# Nanobody substitutions at a strand face of a YtkA-like domain

A histidine on one strand of the target sat among side chains from all three of the nanobody's binding loops. The target was a YtkA-like domain-containing protein from Staphylococcaceae. Nothing was measured in the lab: every structure and outcome here was computed.

Target sequence: MGIIAGCSNEEEPAEMNHDHASEDEVRSLEVDLEVPETAASGETVEFTAHVHSNGEDVPDADSVMFEVLQGEESLEKIEAEHDENGNYTIEHAFDEAGTYTVISHVDAFQLHTMPQKDITVE

Starting nanobody (VHH) sequence: QVQLVESGGGMVQPGGSLRLSCAASGFYILLYDLSWVRRAPGKGPEWVSTIYYDGSNRNYADSVKGRFTISRDNAKNTLYLQMNSLKPEDTALYYCAAGNTPGNFEHWGQGTQVTVSS

This is the structural model for those sequences.
């Protein structure tokens, strides 16, 4: 991925903040991942990825795939279709209690993003 | 705690080679796309290379294509950068970074210095 086009600017996050100038010609890929913080075993929940770029919804991402992991173990990979308004939603139920990581892998505009959230299942 | 620690920097003459390593602890690198970013004296950060979480895609800045190779070993929780045909303009502090949104790196190391001079 061409990160210079997507990178804001000149500062480093580890010990320094990046300040950035907006670059109007640069294509971005942003994903807001919605995963419940908790669920009951057997409860159907929704995972939603809202895909947007330069302030616009992306209804035609090249791929949106939700991956469910526990630690390093990949348990499932589920492709999602566009619903509406740049949202890609799936339904999922966990059979066993535990803490899981949910990643939304999104490819669009020759860019890749994979935000993640944890869900605790009781 | 999440920690990224770079190593393998040093002084080398033009045309030489170095191999950088970045060891991660406190998290699994298989959950992240990983990048190398460098900062030359008096300059802002410059993206160098990115490798996808599963190794399926590797990308490079034009200035290093054909000379640098990024790789990862998820089982060892380690990222690498093989640097060949080094030039004085490659002189910089090299950081590894983990981030899952383009342009937004969540975790950084402290950097390892690479100096290329006659």
């Amino acid at each position: 991925m061409g990160i210079i086009a997507g990178c804001s600017n000149e500062e480093e996050p580890a010990e320094m903040n990046h300040d950035h100038a907006s670059e109007d010609e640069v294509r971005s890929l942003e994903v807001d991942l919605e995963v419940p913080e908790t669920a009951a075993s057997g409860e159907t929940v929704e995972f939603t990825a809202h895909v947007h770029s330069n302030g616009e919804d992306v209804p035609d991402a090249d791929s949106v795939m939700f991956e469910v992991l526990q630690g390093e173990e990949s348990l499932e990979k589920i492709e999602a279709e566009h619903d509406e308004n740049g949202n890609y939603t799936i339904e999922h139920a966990f059979d066993e209690a535990g803490t899981y990581t949910v990643i939304s892998h999104v490819d669009a505009f020759q860019l890749h993003t994979m935000p993640q959230k944890d869900i605790t299942v009781e | 705690q999440v920690q990224l620690v770079e190593s393998g920097g040093g002084m080398v003459q033009p045309g030489g080679s170095l191999r950088l390593s970045c060891a991660a602890s406190g998290f699994y690198i298989l959950l992240y796309d990983l990048s190398w970013v460098r900062r030359a004296p008096g300059k802002g950060p410059e993206w160098v290379s990115t490798i996808y979480y599963d190794g399926s895609n590797r990308n490079y800045a034009d200035s290093v294509k054909g000379r640098f190779t990024i790789s990862r070993d998820n089982a060892k929780n380690t990222l690498y950068l093989q640097m060949n045909s080094l030039k004085p303009e490659d002189t910089a502090l090299y950081y590894c970074a983990a981030g899952n949104t383009p342009g937004n790196f969540e975790h950084w190391g402290q950097g390892t210095q690479v100096t290329v001079s006659s």

Numbering ran sequentially along each chain, without an antibody scheme. The histidine, target His112, met binder Asp33 in CDR1, Tyr52 and Tyr53 in CDR2, and Pro102 in CDR3. Each trial applied script-chosen substitutions to the incumbent, the best nanobody up to that point.

## Target His112 and its flanks

Trial 1 changed binder Leu30 to Phe, Asp33 to Thr and Pro102 to Leu. Leu30 had rested on target Glu72, Asp33 had hydrogen-bonded to target His112, and Pro102 had lain against target His112 and Thr113. In the prediction, the variant behaved as a severely compromised binder. It had no reliable pose, and the damage could not be assigned to any one substitution.

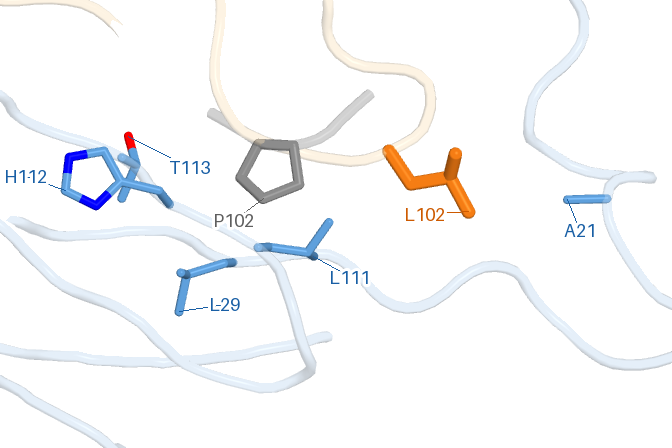
Binder Pro102 to Leu, with the old side chain in gray, the new in orange, and target residues including Leu111, His112 and Thr113 in blue. Each close-up shows one of several predicted models, with close polar atoms joined by dashes; the text counts only contacts that most of the models share.

Trial 2 changed binder Phe105 to Leu, where the ring had leaned on target Ile3. Following this substitution, predicted binding was reduced. The leucine found no consistent partner, the nanobody shifted, and binder Leu31 lost its backbone hydrogen bond to target Gln116. The smaller side chain probably could not reach as far.

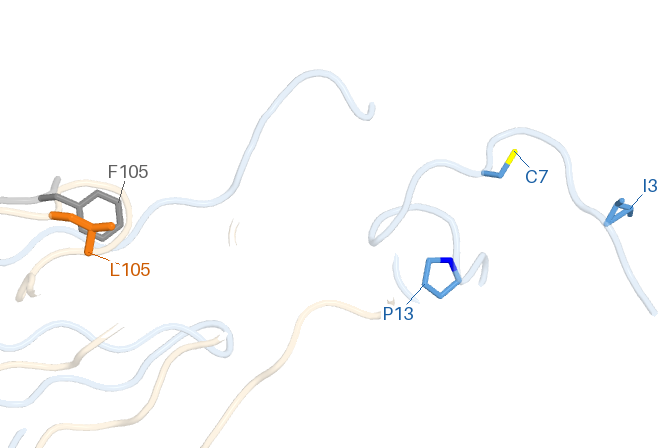
Binder Phe105 to Leu, with target Ile3, Cys7 and Pro13.

Trial 3 changed binder Tyr28 to Arg, Tyr52 to Ser and Pro102 to Val. Tyr28 had covered target Gly71 and Glu72, Tyr52 had met target His112, and Pro102 had met target His112 and Thr113. Against the incumbent, the computed outcome was a large loss. No trustworthy pose emerged, perhaps because two aromatic surfaces and a loop-stiffening proline disappeared together.

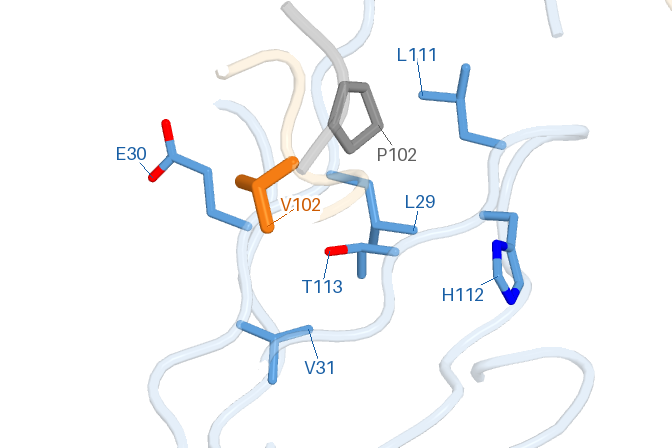
Binder Pro102 to Val, overlaid on the earlier pose beside target Leu29, Leu111, His112 and Thr113.

Trial 4 changed binder Tyr28 to Thr, Leu30 to Arg and Asp33 to Phe. The first two had touched the target loop at Glu72, while the aspartate had bonded to target His112. For predicted binding, the combination was strongly detrimental. The nanobody could not be placed with confidence, possibly because CDR1 was disturbed at both sites.

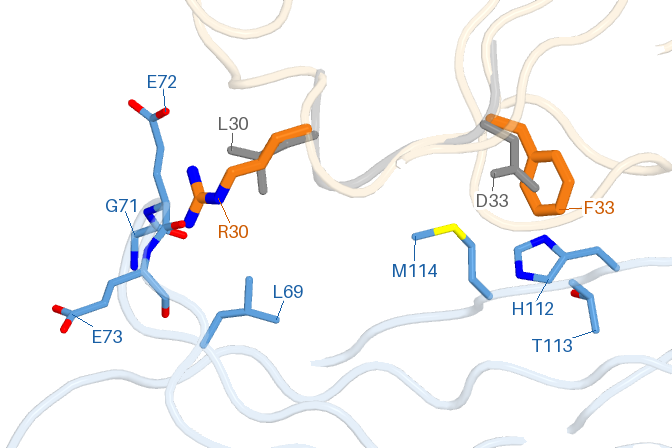
Binder Leu30 to Arg and Asp33 to Phe, overlaid on the earlier pose near target Leu69, Glu72 and His112.

## CDR3 and CDR2 along the target strands

Trial 5 changed binder Thr101 to Ser, where the threonine had only grazed target Leu29 and Thr113. For modelled binding, the substitution was beneficial, and the variant became the incumbent. Ser101 settled against target Thr113 in a shifted pose, although binder Asn100 lost its backbone hydrogen bond to that residue. Removing a methyl group may have let the loop sit closer.

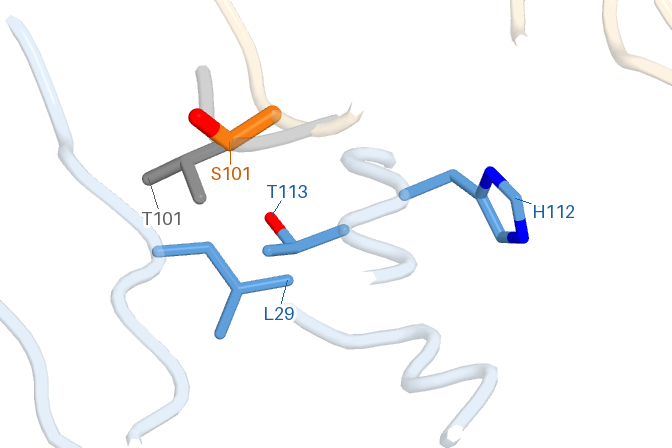
Binder Thr101 to Ser, with target Leu29, His112 and Thr113.

Trial 6 changed binder Tyr32 to Asp, Tyr52 to Ile and Gly103 to Met. Tyr52 had pressed on target His112, whereas Tyr32 had merely brushed target Met114 and Gln116, and Gly103 target Pro13. The predicted binding verdict was very unfavorable. Losing the ring beside the histidine was a plausible cause, but there was no dependable pose to check.

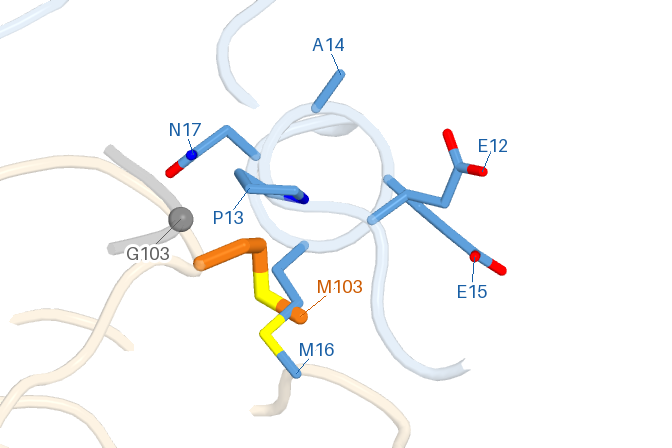
Binder Gly103 to Met, overlaid on the earlier pose near target Glu12 through Asn17.

Trial 7 changed binder Tyr53 to Arg, replacing a ring nestled against target His105, His112 and Met114. The variant behaved as a much poorer binder in the prediction, with no credible pose. A flexible, positively charged chain probably suited those two histidines and the methionine less well than a flat aromatic ring.

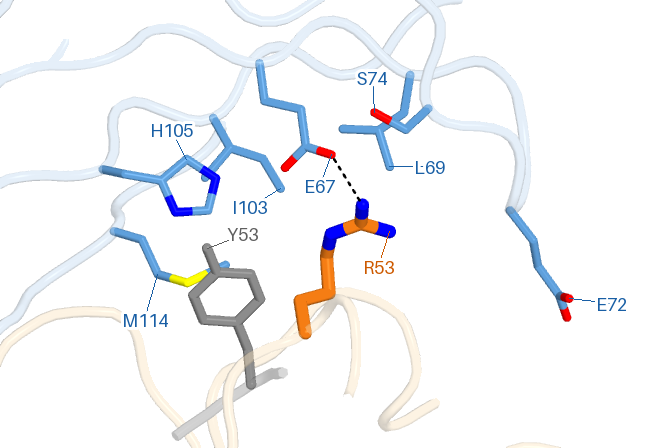
Binder Tyr53 to Arg, with target Glu67, Ile103, His105 and Met114.

Trial 8 changed binder Tyr28 to Phe, Asn100 to Gln and Gly103 to Met. Tyr28 had covered target Gly71 and Glu72, and Gly103 had skimmed target Pro13. Asn100 had touched target Met114 and Pro115, hydrogen-bonding to the methionine's backbone. Following these substitutions, predicted binding was enhanced, and all three were carried forward.

In the shifted pose, Phe28 kept the same partners and Met103 only brushed target Ile3. Gln100 retained the backbone-to-backbone bond with target Met114, gave up the other bond there, and now touched and hydrogen-bonded to target Gln116. Its extra reach may have helped, though no variant isolated it.

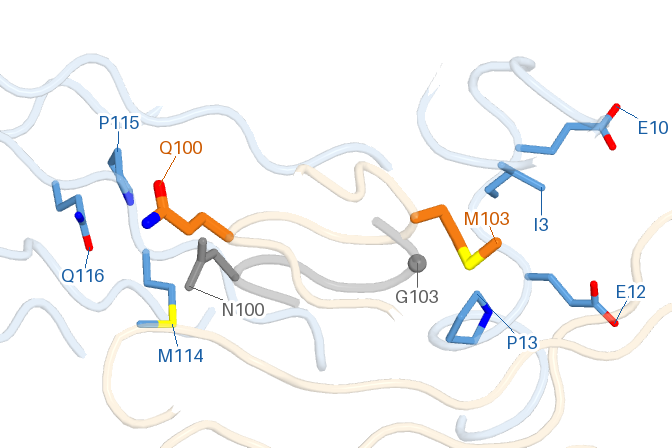
Binder Asn100 to Gln and Gly103 to Met, with target Ile3, Met114, Pro115 and Gln116.

Trial 9 changed binder Tyr53 to Ala and Phe105 to Leu. The tyrosine had contacted target His105, His112 and Met114, and the phenylalanine target Ile3. Relative to the incumbent, the predicted outcome was a heavy loss. No reliable pose remained, consistent with the earlier cost of removing either ring.

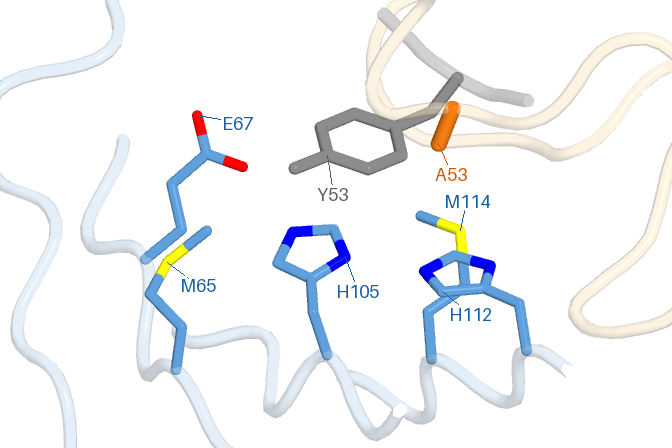
Binder Tyr53 to Ala, overlaid on the earlier pose beside target His105, His112 and Met114.

## CDR1 at the target's Gly71–Glu72 loop

Trial 10 changed binder Phe28 to Thr, where the ring had lain across target Gly71 and Glu72. For computed binding, this was highly detrimental. The pose moved and the threonine scarcely reached target Glu72, suggesting that a short, polar side chain covered too little of the loop.

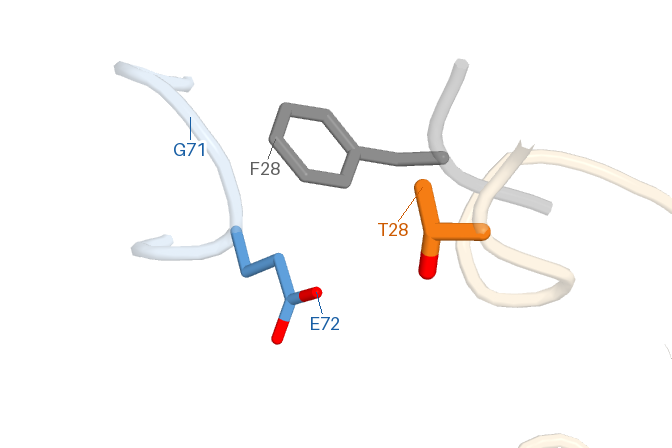
Binder Phe28 to Thr, with target Gly71 and Glu72.

Trial 11 changed binder Phe28 to Leu, at the same contact with target Gly71 and Glu72. For predicted binding, this was essentially inconsequential, and the incumbent kept Phe28. The leucine rested against target Glu72 in an adjusted pose. Sufficient nonpolar bulk therefore seemed to matter more here than aromaticity.

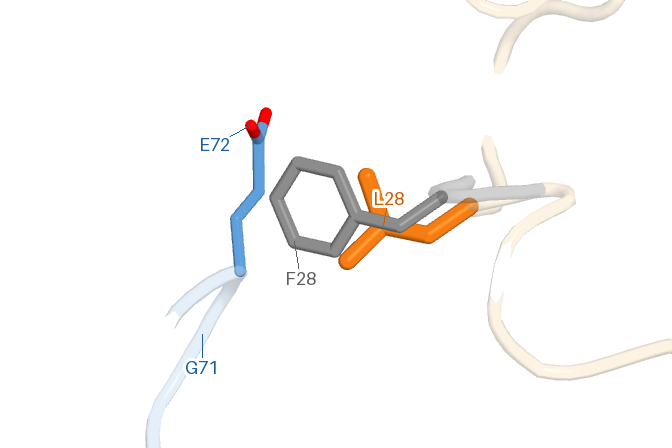
Binder Phe28 to Leu, with target Gly71 and Glu72.

## Polar groups around target His112

Trial 12 changed binder Tyr53 to Phe, removing the hydroxyl from the ring against target His105, His112 and Met114. The computed binding verdict was unfavorable. The pose shifted but the ring kept those partners, so the contacts did not explain the decline. The hydroxyl may have suited the partly polar surroundings.

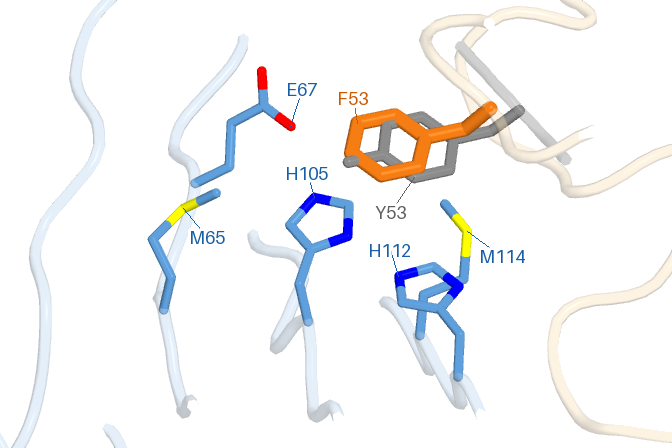
Binder Tyr53 to Phe, with target Glu67, His105, His112 and Met114.

Trial 13 changed binder Leu30 to Arg and Asp33 to His. The leucine had leaned on target Glu72, and the aspartate had bonded to target His112. The variant behaved as a weaker binder in the prediction.

Arg30 made only glancing contacts with target Leu69, Glu72, Ser74 and Met114, while His33 lay against target His112 and bonded to its backbone. As the pose moved, binder Met103 gained target Val26 and Ser28, and binder Gln100 traded packing against target Gln116 for Pro115. These additions apparently did not make up for the original CDR1 interactions.

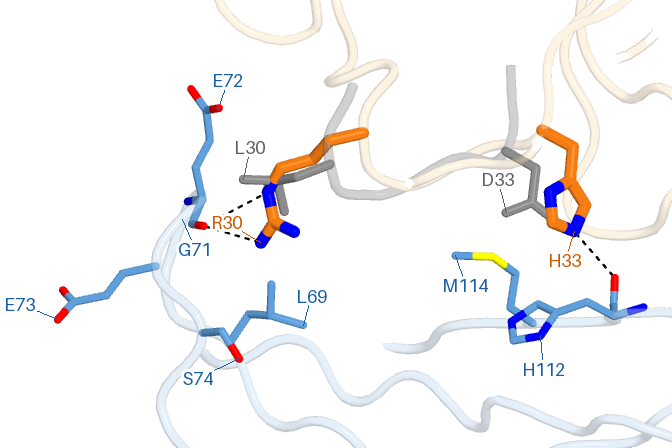
Binder Leu30 to Arg and Asp33 to His, with target Leu69, Glu72, His112 and Met114.

Trial 14 changed binder Tyr52 to Phe, where the tyrosine had flanked target His112. Following the substitution, modelled binding was reduced. The ring still met that histidine, but the nanobody shifted: its Leu31 lost target Gln116, and its framework residues Val37 and Pro45 met target Met16. The hydroxyl may have helped orient the nanobody, although no hydrogen bond was evident for it.

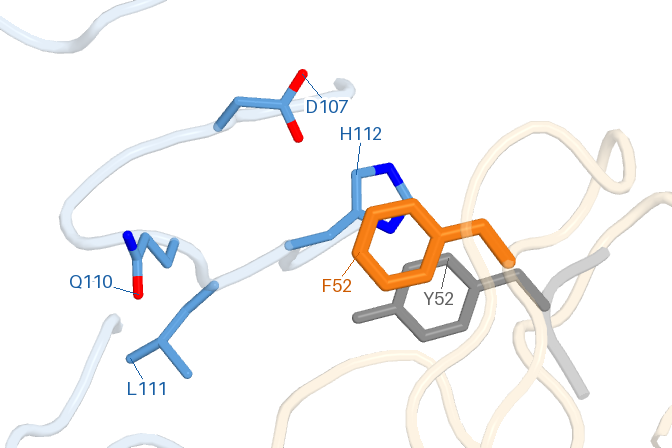
Binder Tyr52 to Phe, with target Asp107, Gln110, Leu111 and His112.

Trial 15 changed binder Asp33 to His, Tyr52 to Trp and Ser101 to Asn. The first two had engaged target His112, and the serine target Thr113. Compared with the incumbent, the predicted outcome was a loss.

His33 bonded to the backbone of target His112, Trp52 spanned target Leu111 and His112, and Asn101 bonded to target Thr113 and the backbone of target Leu29. The pose shifted, bringing binder Leu31 onto target Ile103 and binder Pro102 off target Leu111. The richer contacts did not explain the result, though three larger side chains may have crowded the site.

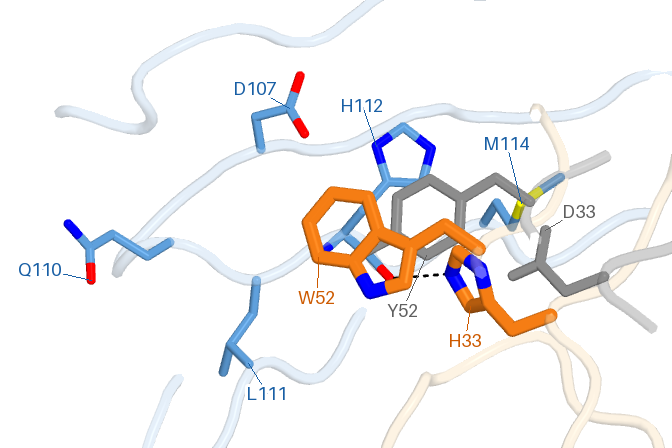
Binder Tyr52 to Trp and Asp33 to His, with target Leu111, His112 and Met114.

## The patches at target Leu69 and Val26

Trial 16 changed binder Leu31 to Phe and Met103 to Tyr. The leucine had contacted target Leu69 and Gln116, while the methionine had hardly reached target Ile3. For predicted binding, the pair was beneficial, and both were kept.

Phe31 retained those partners and added target Thr101 and Ile103, while binder Tyr103 settled on target Val26. In the shifted pose, binder Phe28 left target Gly71, and binder Gln100 stopped packing against target Gln116 but kept its hydrogen bond. The rings probably covered nonpolar surface more fully, though neither was tested alone.

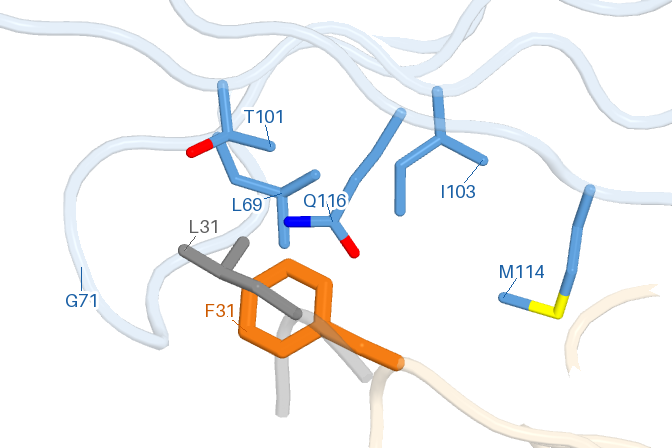
Binder Leu31 to Phe, with target Leu69, Thr101, Ile103 and Gln116.

## The whole interface

The trial 16 variant was the best overall, with a confidently modelled interface and far better predicted binding than the start. It carried Tyr28 to Phe, Leu31 to Phe, Asn100 to Gln, Thr101 to Ser and Gly103 to Tyr.

Final nanobody sequence: QVQLVESGGGMVQPGGSLRLSCAASGFFILFYDLSWVRRAPGKGPEWVSTIYYDGSNRNYADSVKGRFTISRDNAKNTLYLQMNSLKPEDTALYYCAAGQSPYNFEHWGQGTQVTVSS

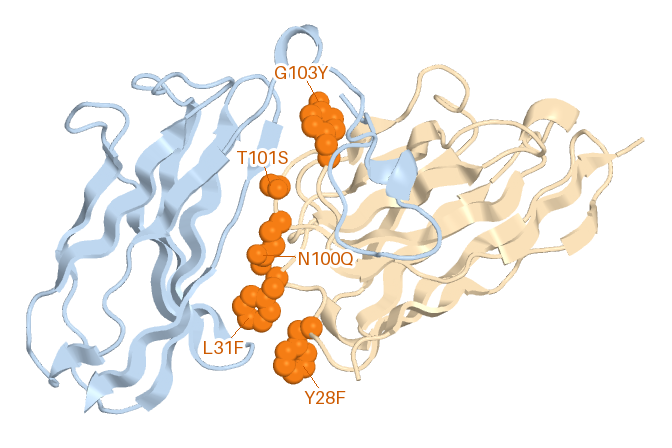
The final complex, with the target in pale blue, the binder in pale orange and side chains that differ from the start as orange spheres.

The predictions favored surrounding target His112 with binder Tyr52 and Tyr53, hydroxyls included. Every variant that replaced binder Asp33, Leu30 or Pro102 also fared worse, although none of these was changed alone. Along target Thr113 to Gln116, the favored CDR3 had a small serine at position 101 and a backbone-paired glutamine at 100. Farther out, the predictions favored a bulky nonpolar residue at binder position 28, Phe over Leu at 105, and aromatic rings at 31 and 103 as a pair.

The choices to avoid were a short polar residue at binder position 28, arginine at 53, and enlarging several side chains around target His112 at once, where extra contacts did not bring better predicted binding.